**Residue Replacements in a Minibinder Against an SCP2 Domain-Containing Protein**

The target was an SCP2 domain-containing protein from Bacteria.

Target sequence: MKFPSKEWVERYREELNRSPWTESGKGWVYGPISLVIKKDEKIGIDNDVYIYLDIDKGFCKEAKIVSKEEGEKAPFVIYGEYERWKQIIKGELEPIKALAQGKLQLKGNLATIVRFVKAAEDMVKTAQKVPTEFIA

Starting binder, a minibinder of 63 residues: GPPFNSEEIQAAFRDFRKLLPKLDPERAERLLEEFVRVLEEFSDDEISEEEMLEKLRRILASQ

Folding the sequences together gives this model.
Amino acid sequence: MKFPSKEWVERYREELNRSPWTESGKGWVYGPISLVIKKDEKIGIDNDVYIYLDIDKGFCKEAKIVSKEEGEKAPFVIYGEYERWKQIIKGELEPIKALAQGKLQLKGNLATIVRFVKAAEDMVKTAQKVPTEFIA
Amino acid sequence: GPPFNSEEIQAAFRDFRKLLPKLDPERAERLLEEFVRVLEEFSDDEISEEEMLEKLRRILASQ
Repeated sequence: MKFPSKEWVERYREELNRSPWTESGKGWVYGPISLVIKKDEKIGIDNDVYIYLDIDKGFCKEAKIVSKEEGEKAPFVIYGEYERWKQIIKGELEPIKALAQGKLQLKGNLATIVRFVKAAEDMVKTAQKVPTEFIA
Repeated sequence: GPPFNSEEIQAAFRDFRKLLPKLDPERAERLLEEFVRVLEEFSDDEISEEEMLEKLRRILASQ
């Protein structure tokens, strides 16, 4: 499945709901998270891609690609270049390390995010289980 | 969950990001690992918020 795509995001939701994240994320009551792949015309990403994750108490109710207007409404929005998301999916970059290094940028309450390091790690390990074709 | 001192945690991340480019790559990687380990300890309820912040401040001050 191509990353990013509707099919990839739907498969990620399925894998997430049967992953260790269902336990590590069970305390999460702080609302949806948007993951943003920044525009990169060199690889055919003509606009920022907003992946909206409606997660609550260790369950992902919905995962979909949405408009900027919809995605920006999430209380947590995490931005990065395509290459950073690729590194994360390949297991080459850990999410909290990426935030600490400024390789990902967070809009939202950082103090809340740091309570859920294990959950973030489990979400990334789950993404690594999705059969992924990278566009670049 | 209980309120955090969001300003202190945000300041620690900002200070850390300013520090990393000033270090050689090997030292920067070790410091990053220490910083993240402290966050993991807090996330795992092994240390309190106060203990986490003190450890982060100590890491930053050691440079």

No binding was measured; the structures and the effects described here were all computed by a structure prediction model.

1. For p.Ile9Lys + p.Glu29Asp + p.Val36Thr, predicted binding to the target was far lower, and the starting design remained the incumbent. Ile9, on the binder's first helix, had packed against target Leu110, Ala111 and Val114. On the second helix, Glu29 had formed a salt bridge with target Lys97, and Val36 had packed on Ile96 and Lys97. The mutant was not placed reliably, so its new contacts could not be read. A charged lysine probably suited the apolar surroundings of position 9 poorly, but the three replacements were not separated.

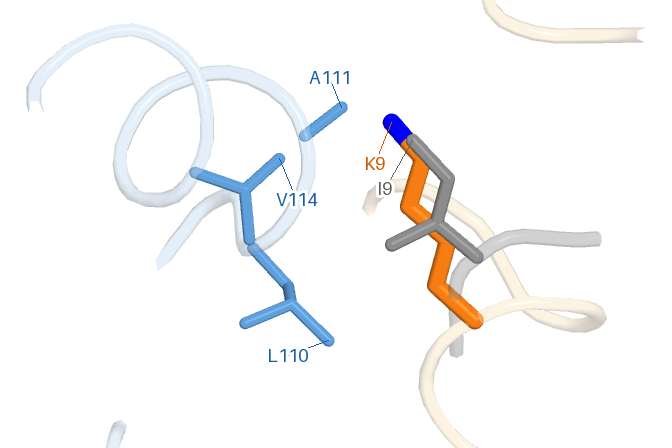
Close-up of p.Ile9Lys, with the old side chain in gray, the new one in orange, and target Leu110, Ala111 and Val114 in blue. Dashes in these pictures mark polar contacts in a single prediction; only those that persist from model to model count as bonds in the text.

2. Where p.Phe4His + p.Phe35Tyr was made, this binder's predicted affinity slipped, and neither replacement was kept. Phe4, near the start of helix 1, had packed on target Ala111 and Arg115; Phe35, on helix 2, had packed on Ala100. Neither His4 nor Tyr35 held a lasting contact with the target, and the unchanged Val36 lost its packing on Ile96. The added polarity may have weakened these apolar contacts, though the pair does not show which position mattered more.

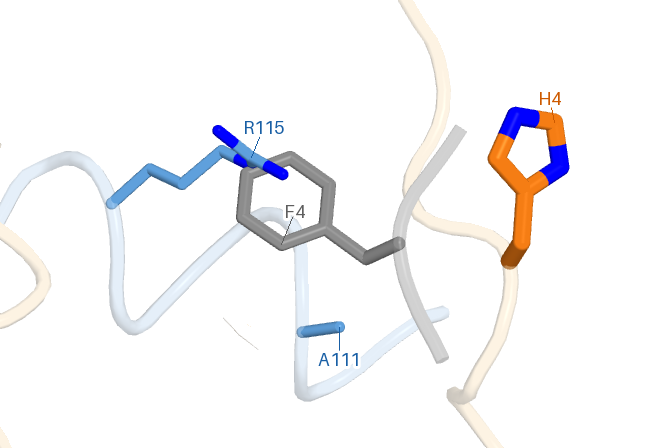
Close-up of p.Phe4His, with target Ala111 and Arg115.

3. Predicted binding verdict, p.Glu40Asp + p.Ser43Leu in the binder: much worsened, so the starting design still stood. Both positions lie on helix 2. Glu40 had sat close to target Glu94 and Glu121, which carry the same negative charge. The Ser43 side chain had hydrogen-bonded to the backbone of Arg115 and Val117 and packed on Val117. The model gave no trustworthy placement for the mutant. Leucine cannot make a side-chain hydrogen bond, and aspartate kept the unfavorable charge, so either replacement could have contributed.

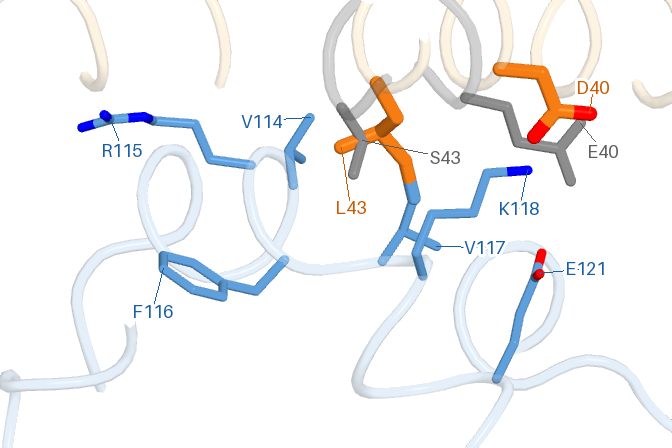
Close-up of p.Ser43Leu and p.Glu40Asp, with target Val114, Arg115, Phe116, Val117, Lys118 and Glu121.

4. Consider p.Ser6Asn + p.Arg17Gln. Relative to the incumbent, the predicted affinity of this binder for the target was raised by a large margin, and both replacements were carried forward. Ser6, on helix 1, had made only slight contact with target Asn109 and Ala111. Asn6 packed on Asn109, and its side chain hydrogen-bonded to the backbone of Leu110 and Ala111. Farther along the helix, Arg17 had hydrogen-bonded to the backbone of Leu99; Gln17 kept that bond, added one to Ala100, and still packed on Gln101 and Gly102. Ile9 lost its contact with Val114. The new polar contacts plausibly helped, but the shares of the two replacements are unknown.

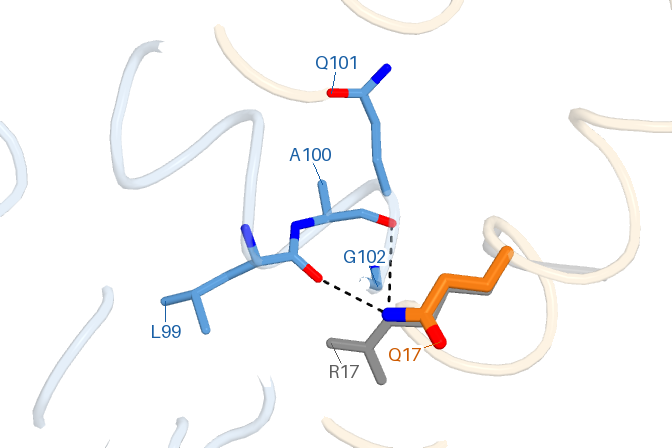
Close-up of p.Arg17Gln, with target Leu99, Ala100, Gln101 and Gly102.

5. Annotation for the binder: p.Ile9Leu + p.Glu40Lys made it bind the target better, by prediction, and the pair joined the incumbent. Leu9 packed on the same target residues as Ile9 had, Leu110 and Ala111. The larger change in contacts came at position 40, where glutamate had faced the like charge of target Glu121. Lys40 instead formed salt bridges with Glu94 and Glu121 and packed on Val117. Nearby, Ser43 gained a hydrogen bond to the backbone of Val114, while Phe13 lost its packing on that residue. Reversing the charge beside two target glutamates is a likely reason for the gain, although the pair was tested only together.

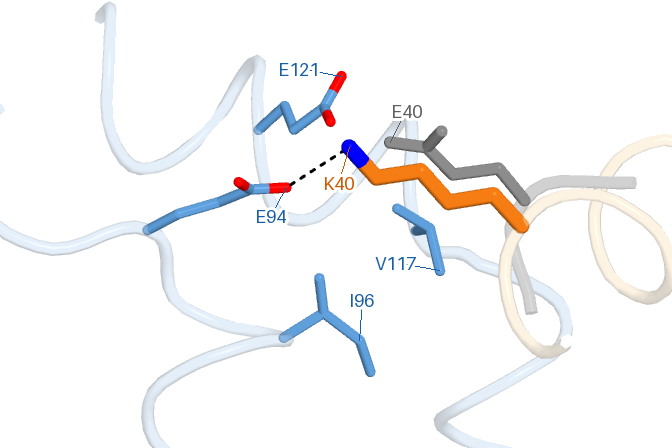
Close-up of p.Glu40Lys, with target Glu94, Ile96, Val117 and Glu121.

6. For p.Gln17Asn + p.Arg27Gln, predicted binding to the target was far lower, and the incumbent kept Gln17 and Arg27. Gln17 had hydrogen-bonded to the backbone of Leu99 and Ala100 and packed on Ala100, Gln101 and Gly102. Asn17 hydrogen-bonded to the backbone of Ala100 and Gly102 but packed only on Gln101. Position 27, on helix 2, had no lasting target contact before or after. The shorter asparagine side chain may have been the weakness, but a contribution from position 27 cannot be excluded.

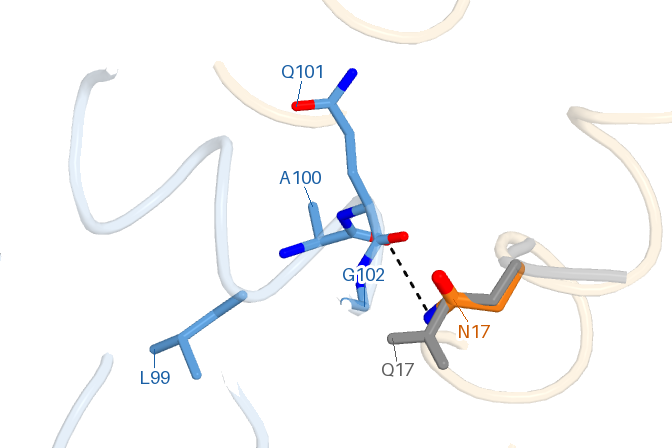
Close-up of p.Gln17Asn, with target Leu99, Ala100, Gln101 and Gly102.

7. Where p.Val36Ser + p.Leu39Tyr was made, this binder's predicted affinity slipped a long way, and the incumbent was unchanged. On helix 2, Val36 had packed on target Lys97, and Leu39 on Ile96 and Val114. The model could not settle the mutant on the target, so no new contacts can be described. Serine is smaller and more polar than valine, and tyrosine is much bulkier than leucine; either could have disturbed this packing.

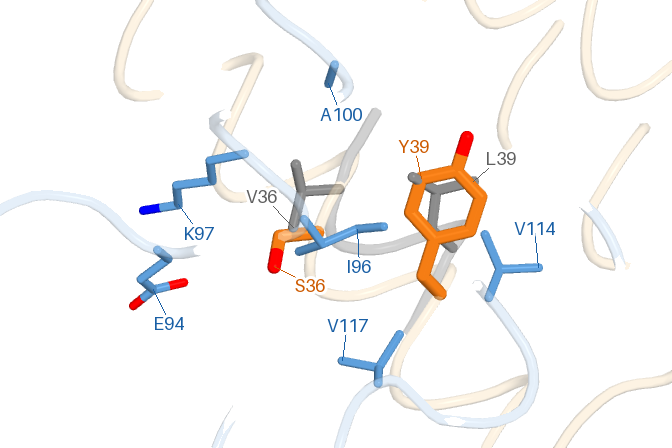
Close-up of p.Leu39Tyr and p.Val36Ser, with target Glu94, Ile96, Lys97, Ala100, Val114 and Val117.

8. Predicted binding verdict, p.Phe4Glu + p.Ala12Leu + p.Leu39Val in the binder: improved, and all three replacements entered the incumbent. By this stage Phe4 made only marginal contact with target Asn109 and Ala111, and Glu4 made none that lasted. Position 12, also on helix 1, did not touch the target with either residue. Val39 packed on Ile96 and Val114, just as Leu39 had. Elsewhere, Asn6 gained packing on Ala111, while Gln17 lost its hydrogen bond to the backbone of Ala100 and its packing there. These mixed contacts do not explain the gain, and no single replacement can be credited.

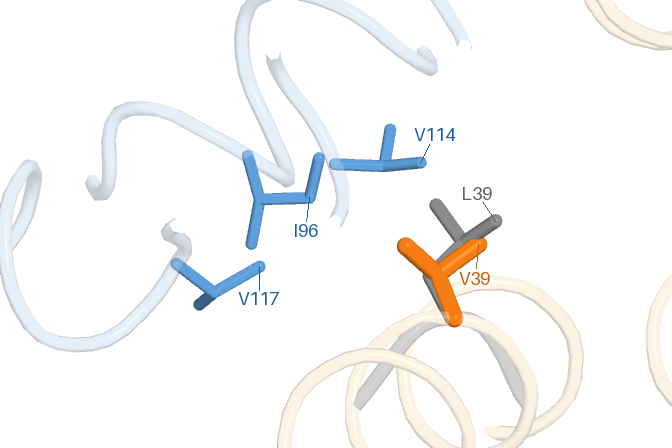
Close-up of p.Leu39Val, with target Ile96, Val114 and Val117.

9. Consider p.Gln10Tyr + p.Phe16Met + p.Gln17Glu. Relative to the incumbent, the predicted affinity of this binder for the target was neither clearly raised nor lowered, and the replacements were not adopted. All three lie on helix 1. Gln10 had packed on target Leu110; Tyr10 kept that contact, added packing on Leu106, and hydrogen-bonded to the backbone of Leu106 and Gly108. Met16 touched Ala100 less than Phe16 had. Glu17 lost the side-chain hydrogen bond to the backbone of Leu99 but still packed on Gln101 and Gly102, and its own backbone bonded to that of Ala100. Gains and losses may have offset one another.

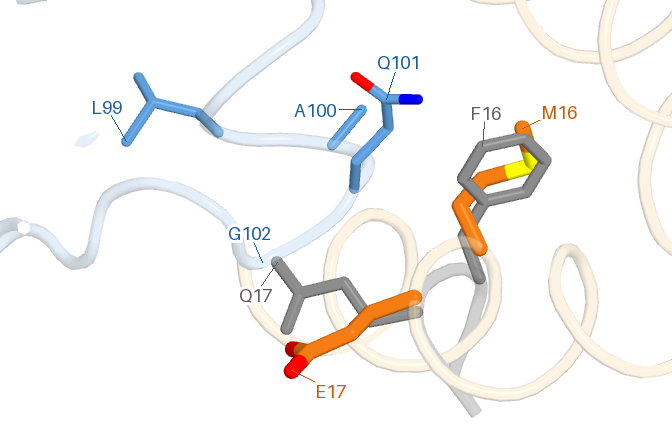
Close-up of p.Gln17Glu and p.Phe16Met, with target Leu99, Ala100, Gln101 and Gly102.

10. Annotation for the binder: p.Phe13Tyr + p.Leu32Asp made it bind the target worse, by prediction, and the incumbent was retained. On helix 1, Tyr13 packed on the same target residues as Phe13: Leu99, Ala100 and Leu110. On helix 2, Leu32 had packed on Lys97 and Gln101; Asp32 hydrogen-bonded to Gln101 and packed there, but lost Lys97. The salt bridges from Glu29 and Glu33 to Lys97 also disappeared. Exchanging an apolar side chain for a charged one at position 32 was a plausible cause, though tyrosine's part was not isolated.

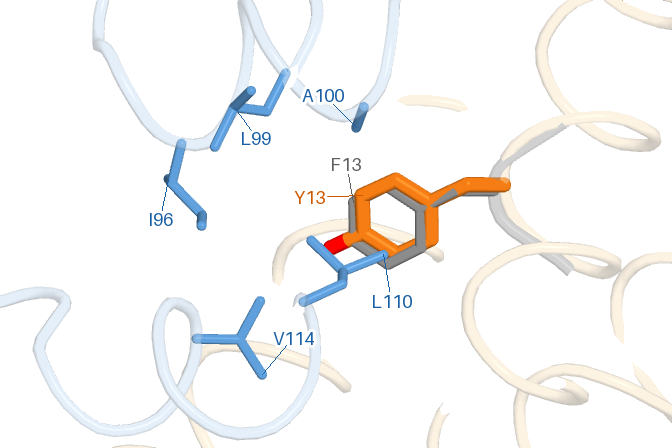
Close-up of p.Phe13Tyr, with target Ile96, Leu99, Ala100, Leu110 and Val114.

11. For p.Phe16Met + p.Gln17Glu + p.Leu32Val, predicted binding to the target was about steady, and the incumbent was not replaced. Met16 again made less contact with target Ala100 than Phe16. Glu17 kept its packing on Gln101 and Gly102 and, through its backbone, bonded to the backbone of Ala100, but its side chain no longer bonded to that of Leu99. Val32 held Lys97 and lost Gln101. Valine is smaller than leucine but still apolar, which may be why the change was tolerated.

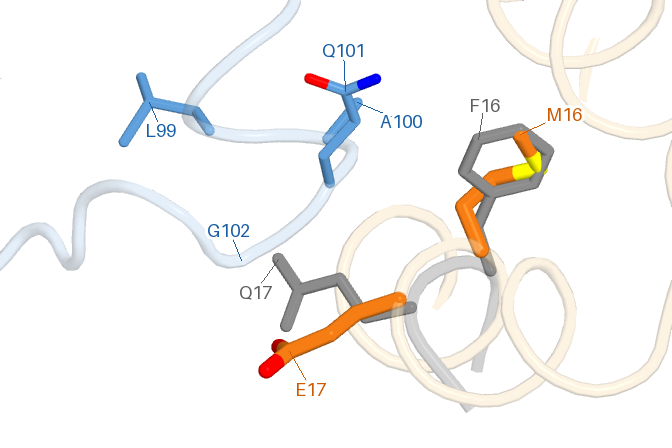
Close-up of p.Gln17Glu and p.Phe16Met, with target Leu99, Ala100, Gln101 and Gly102.

12. Where p.Gln10Leu + p.Phe13Tyr + p.Leu32Tyr was made, this binder's predicted affinity slipped by a large margin, and none of the three was kept. Leu10 had less contact with target Leu110 than Gln10. Tyr13 hydrogen-bonded to the backbone of Leu99 but lost its packing on Ala100. Tyr32 still packed on Lys97 and Gln101 and gained a hydrogen bond to Gln101. Around them, Glu29 lost its salt bridge with Lys97, and Gln17 its packing on Gln101. The contacts changed too modestly to account for so large a drop.

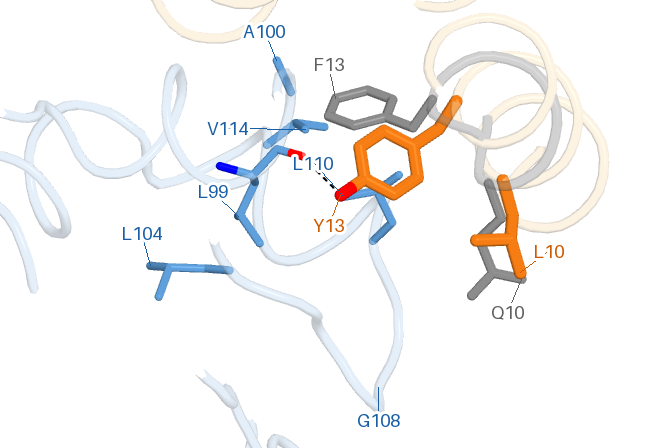
Close-up of p.Phe13Tyr and p.Gln10Leu, with target Leu99, Ala100, Leu104, Gly108, Leu110 and Val114.

13. Predicted binding verdict, p.Gln17Glu + p.Leu32Ile in the binder: steady, so the incumbent stayed in place. Glu17 lost the side-chain hydrogen bond to the backbone of target Leu99 but still packed on Gln101 and Gly102. Ile32 packed on Lys97 and Gln101, exactly as Leu32 had, and Val36 gained contact with Ile96. Glutamate is as long as glutamine, and isoleucine is similar in size to leucine, which fits the small overall effect.

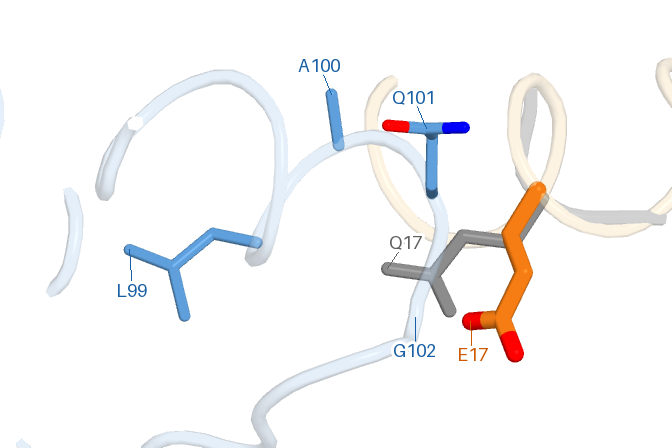
Close-up of p.Gln17Glu, with target Leu99, Ala100, Gln101 and Gly102.

14. Consider p.Leu9Gln + p.Met52Lys. Relative to the incumbent, the predicted affinity of this binder for the target was greatly lowered, and both replacements were dropped. Leu9 had packed on target Leu110, Ala111 and Val114, whereas Met52, on helix 3, had only grazed Val114. No dependable placement emerged for the mutant. Polar glutamine in an apolar setting was probably costly, but the effect of Lys52 was not tested separately.

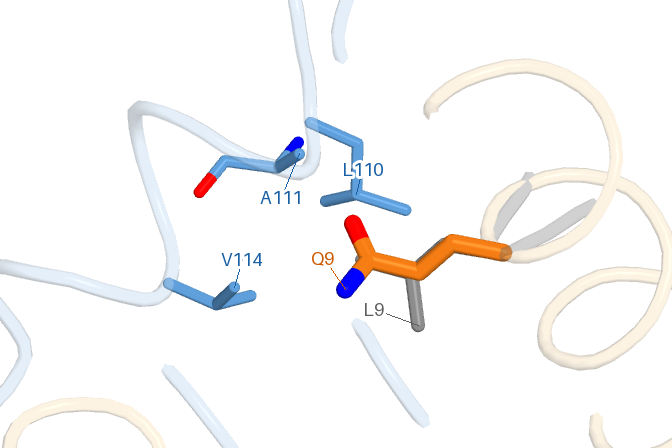
Close-up of p.Leu9Gln, the mutant laid onto the earlier design's pose, with target Leu110, Ala111 and Val114.

15. Annotation for the binder: p.Leu32Ile + p.Phe35Glu made it bind the target no differently, by prediction, and the incumbent was left as it was. Ile32 packed on target Lys97 and Gln101 and also reached Ala100. Glu35 made much less contact with Ala100 than Phe35 had, and Phe16 lost its packing there too. Gln17 regained a hydrogen bond to the backbone of Ala100. The contacts gained may have balanced those lost.

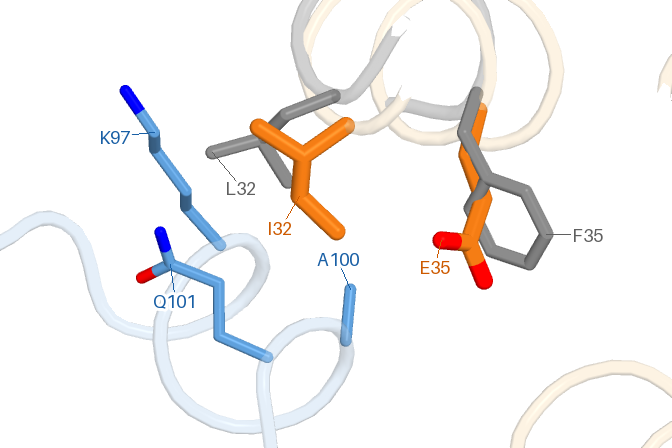
Close-up of p.Leu32Ile and p.Phe35Glu, with target Lys97, Ala100 and Gln101.

16. For p.Phe42Met + p.Ser43Asp, predicted binding to the target was far lower, and the incumbent kept Phe42 and Ser43. At this end of helix 2, Phe42 had packed on target Val114 and Arg115. Ser43 had hydrogen-bonded to the backbone of Val114, Arg115 and Val117 and packed on the last two. The mutant was modelled in a different pose, in which Met42 had no lasting contact and Asp43 formed a salt bridge with Arg115. That one charge pair apparently did not make up for the contacts lost.

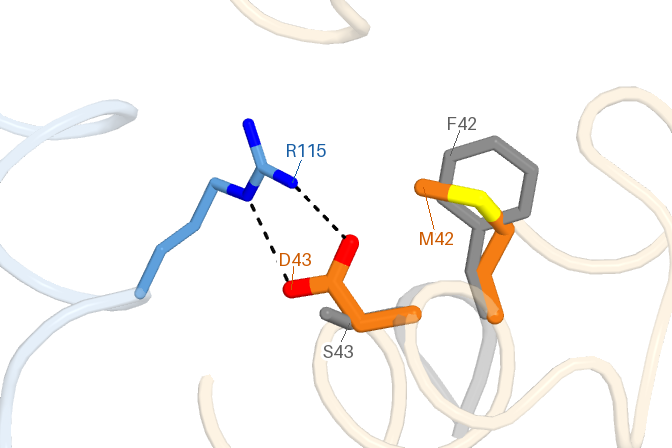
Close-up of p.Ser43Asp and p.Phe42Met, the old binder laid onto the new pose, with target Arg115.

17. Where p.Phe13Asn + p.Phe42Met was made, this binder's predicted affinity slipped severely, and the incumbent was kept. Phe13 had packed on target Leu99, Ala100 and Leu110, and Phe42 on Val114 and Arg115. The mutant had no reliable placement. Asparagine is smaller and more polar than phenylalanine, and methionine lacks the aromatic ring, so either replacement may have weakened the packing.

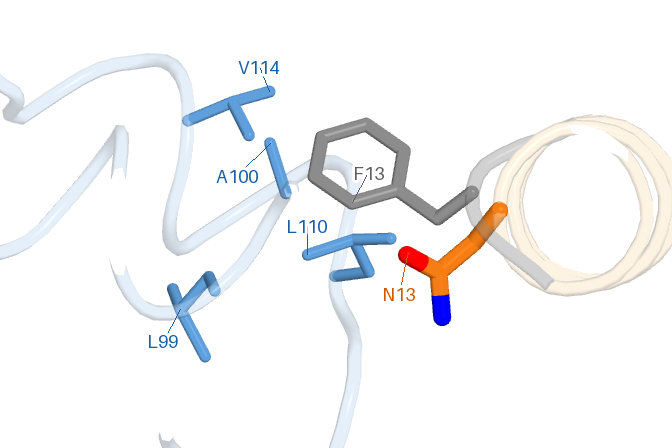
Close-up of p.Phe13Asn, the mutant laid onto the earlier design's pose, with target Leu99, Ala100, Leu110 and Val114.

The overall best was the mutant from trial 8, which combined p.Phe4Glu, p.Ser6Asn, p.Ile9Leu, p.Ala12Leu, p.Arg17Gln, p.Leu39Val and p.Glu40Lys. It was predicted to bind far better than the starting design.

Final binder: GPPENNEELQALFRDFQKLLPKLDPERAERLLEEFVRVVKEFSDDEISEEEMLEKLRRILASQ

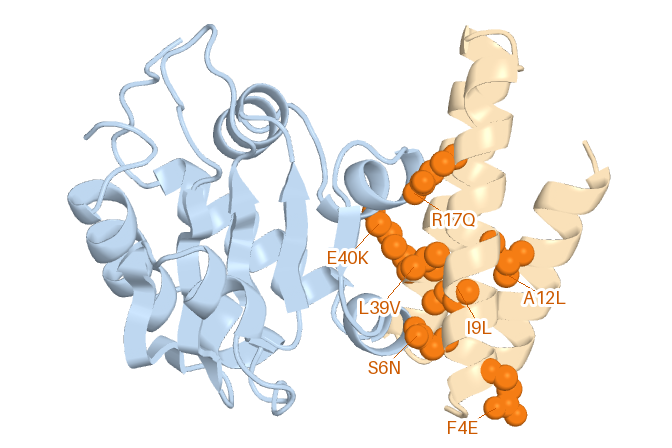
The whole final complex, with the target in pale blue, the binder in pale orange, and the side chains that differ from the start as orange spheres.

**What this target wants from a binder**

The predictions favor an apolar core flanked by well-placed polar groups. Position 9 called for an aliphatic side chain against target Leu110, Ala111 and Val114; mutants with lysine or glutamine there fared far worse. Phe13 and Phe42 are best kept, since every mutant that changed either one lost ground, though always alongside other replacements. Position 32 accepted leucine, isoleucine or valine, while mutants with aspartate or tyrosine did worse. Valine served at positions 36 and 39, and the polar replacements at 36 and the tyrosine at 39 appeared only in failing mutants.

Among the polar positions, Asn6 and Ser43 are favored for their side-chain hydrogen bonds to the target's backbone, and Lys40 for its charge opposite Glu94 and Glu121. Position 17 took glutamine or glutamate, but the mutant with the shorter asparagine fell sharply. Glu29 and Glu33 are worth keeping for their salt bridges with Lys97.

Some positions seemed more forgiving: methionine at 16 and glutamate at 35 appeared in mutants that held steady. What the predictions advise against is polar or charged groups at position 9, negative charge at position 40, and the loss of Ser43. Because replacements were always tested in groups, these remain expectations about each position, not proof.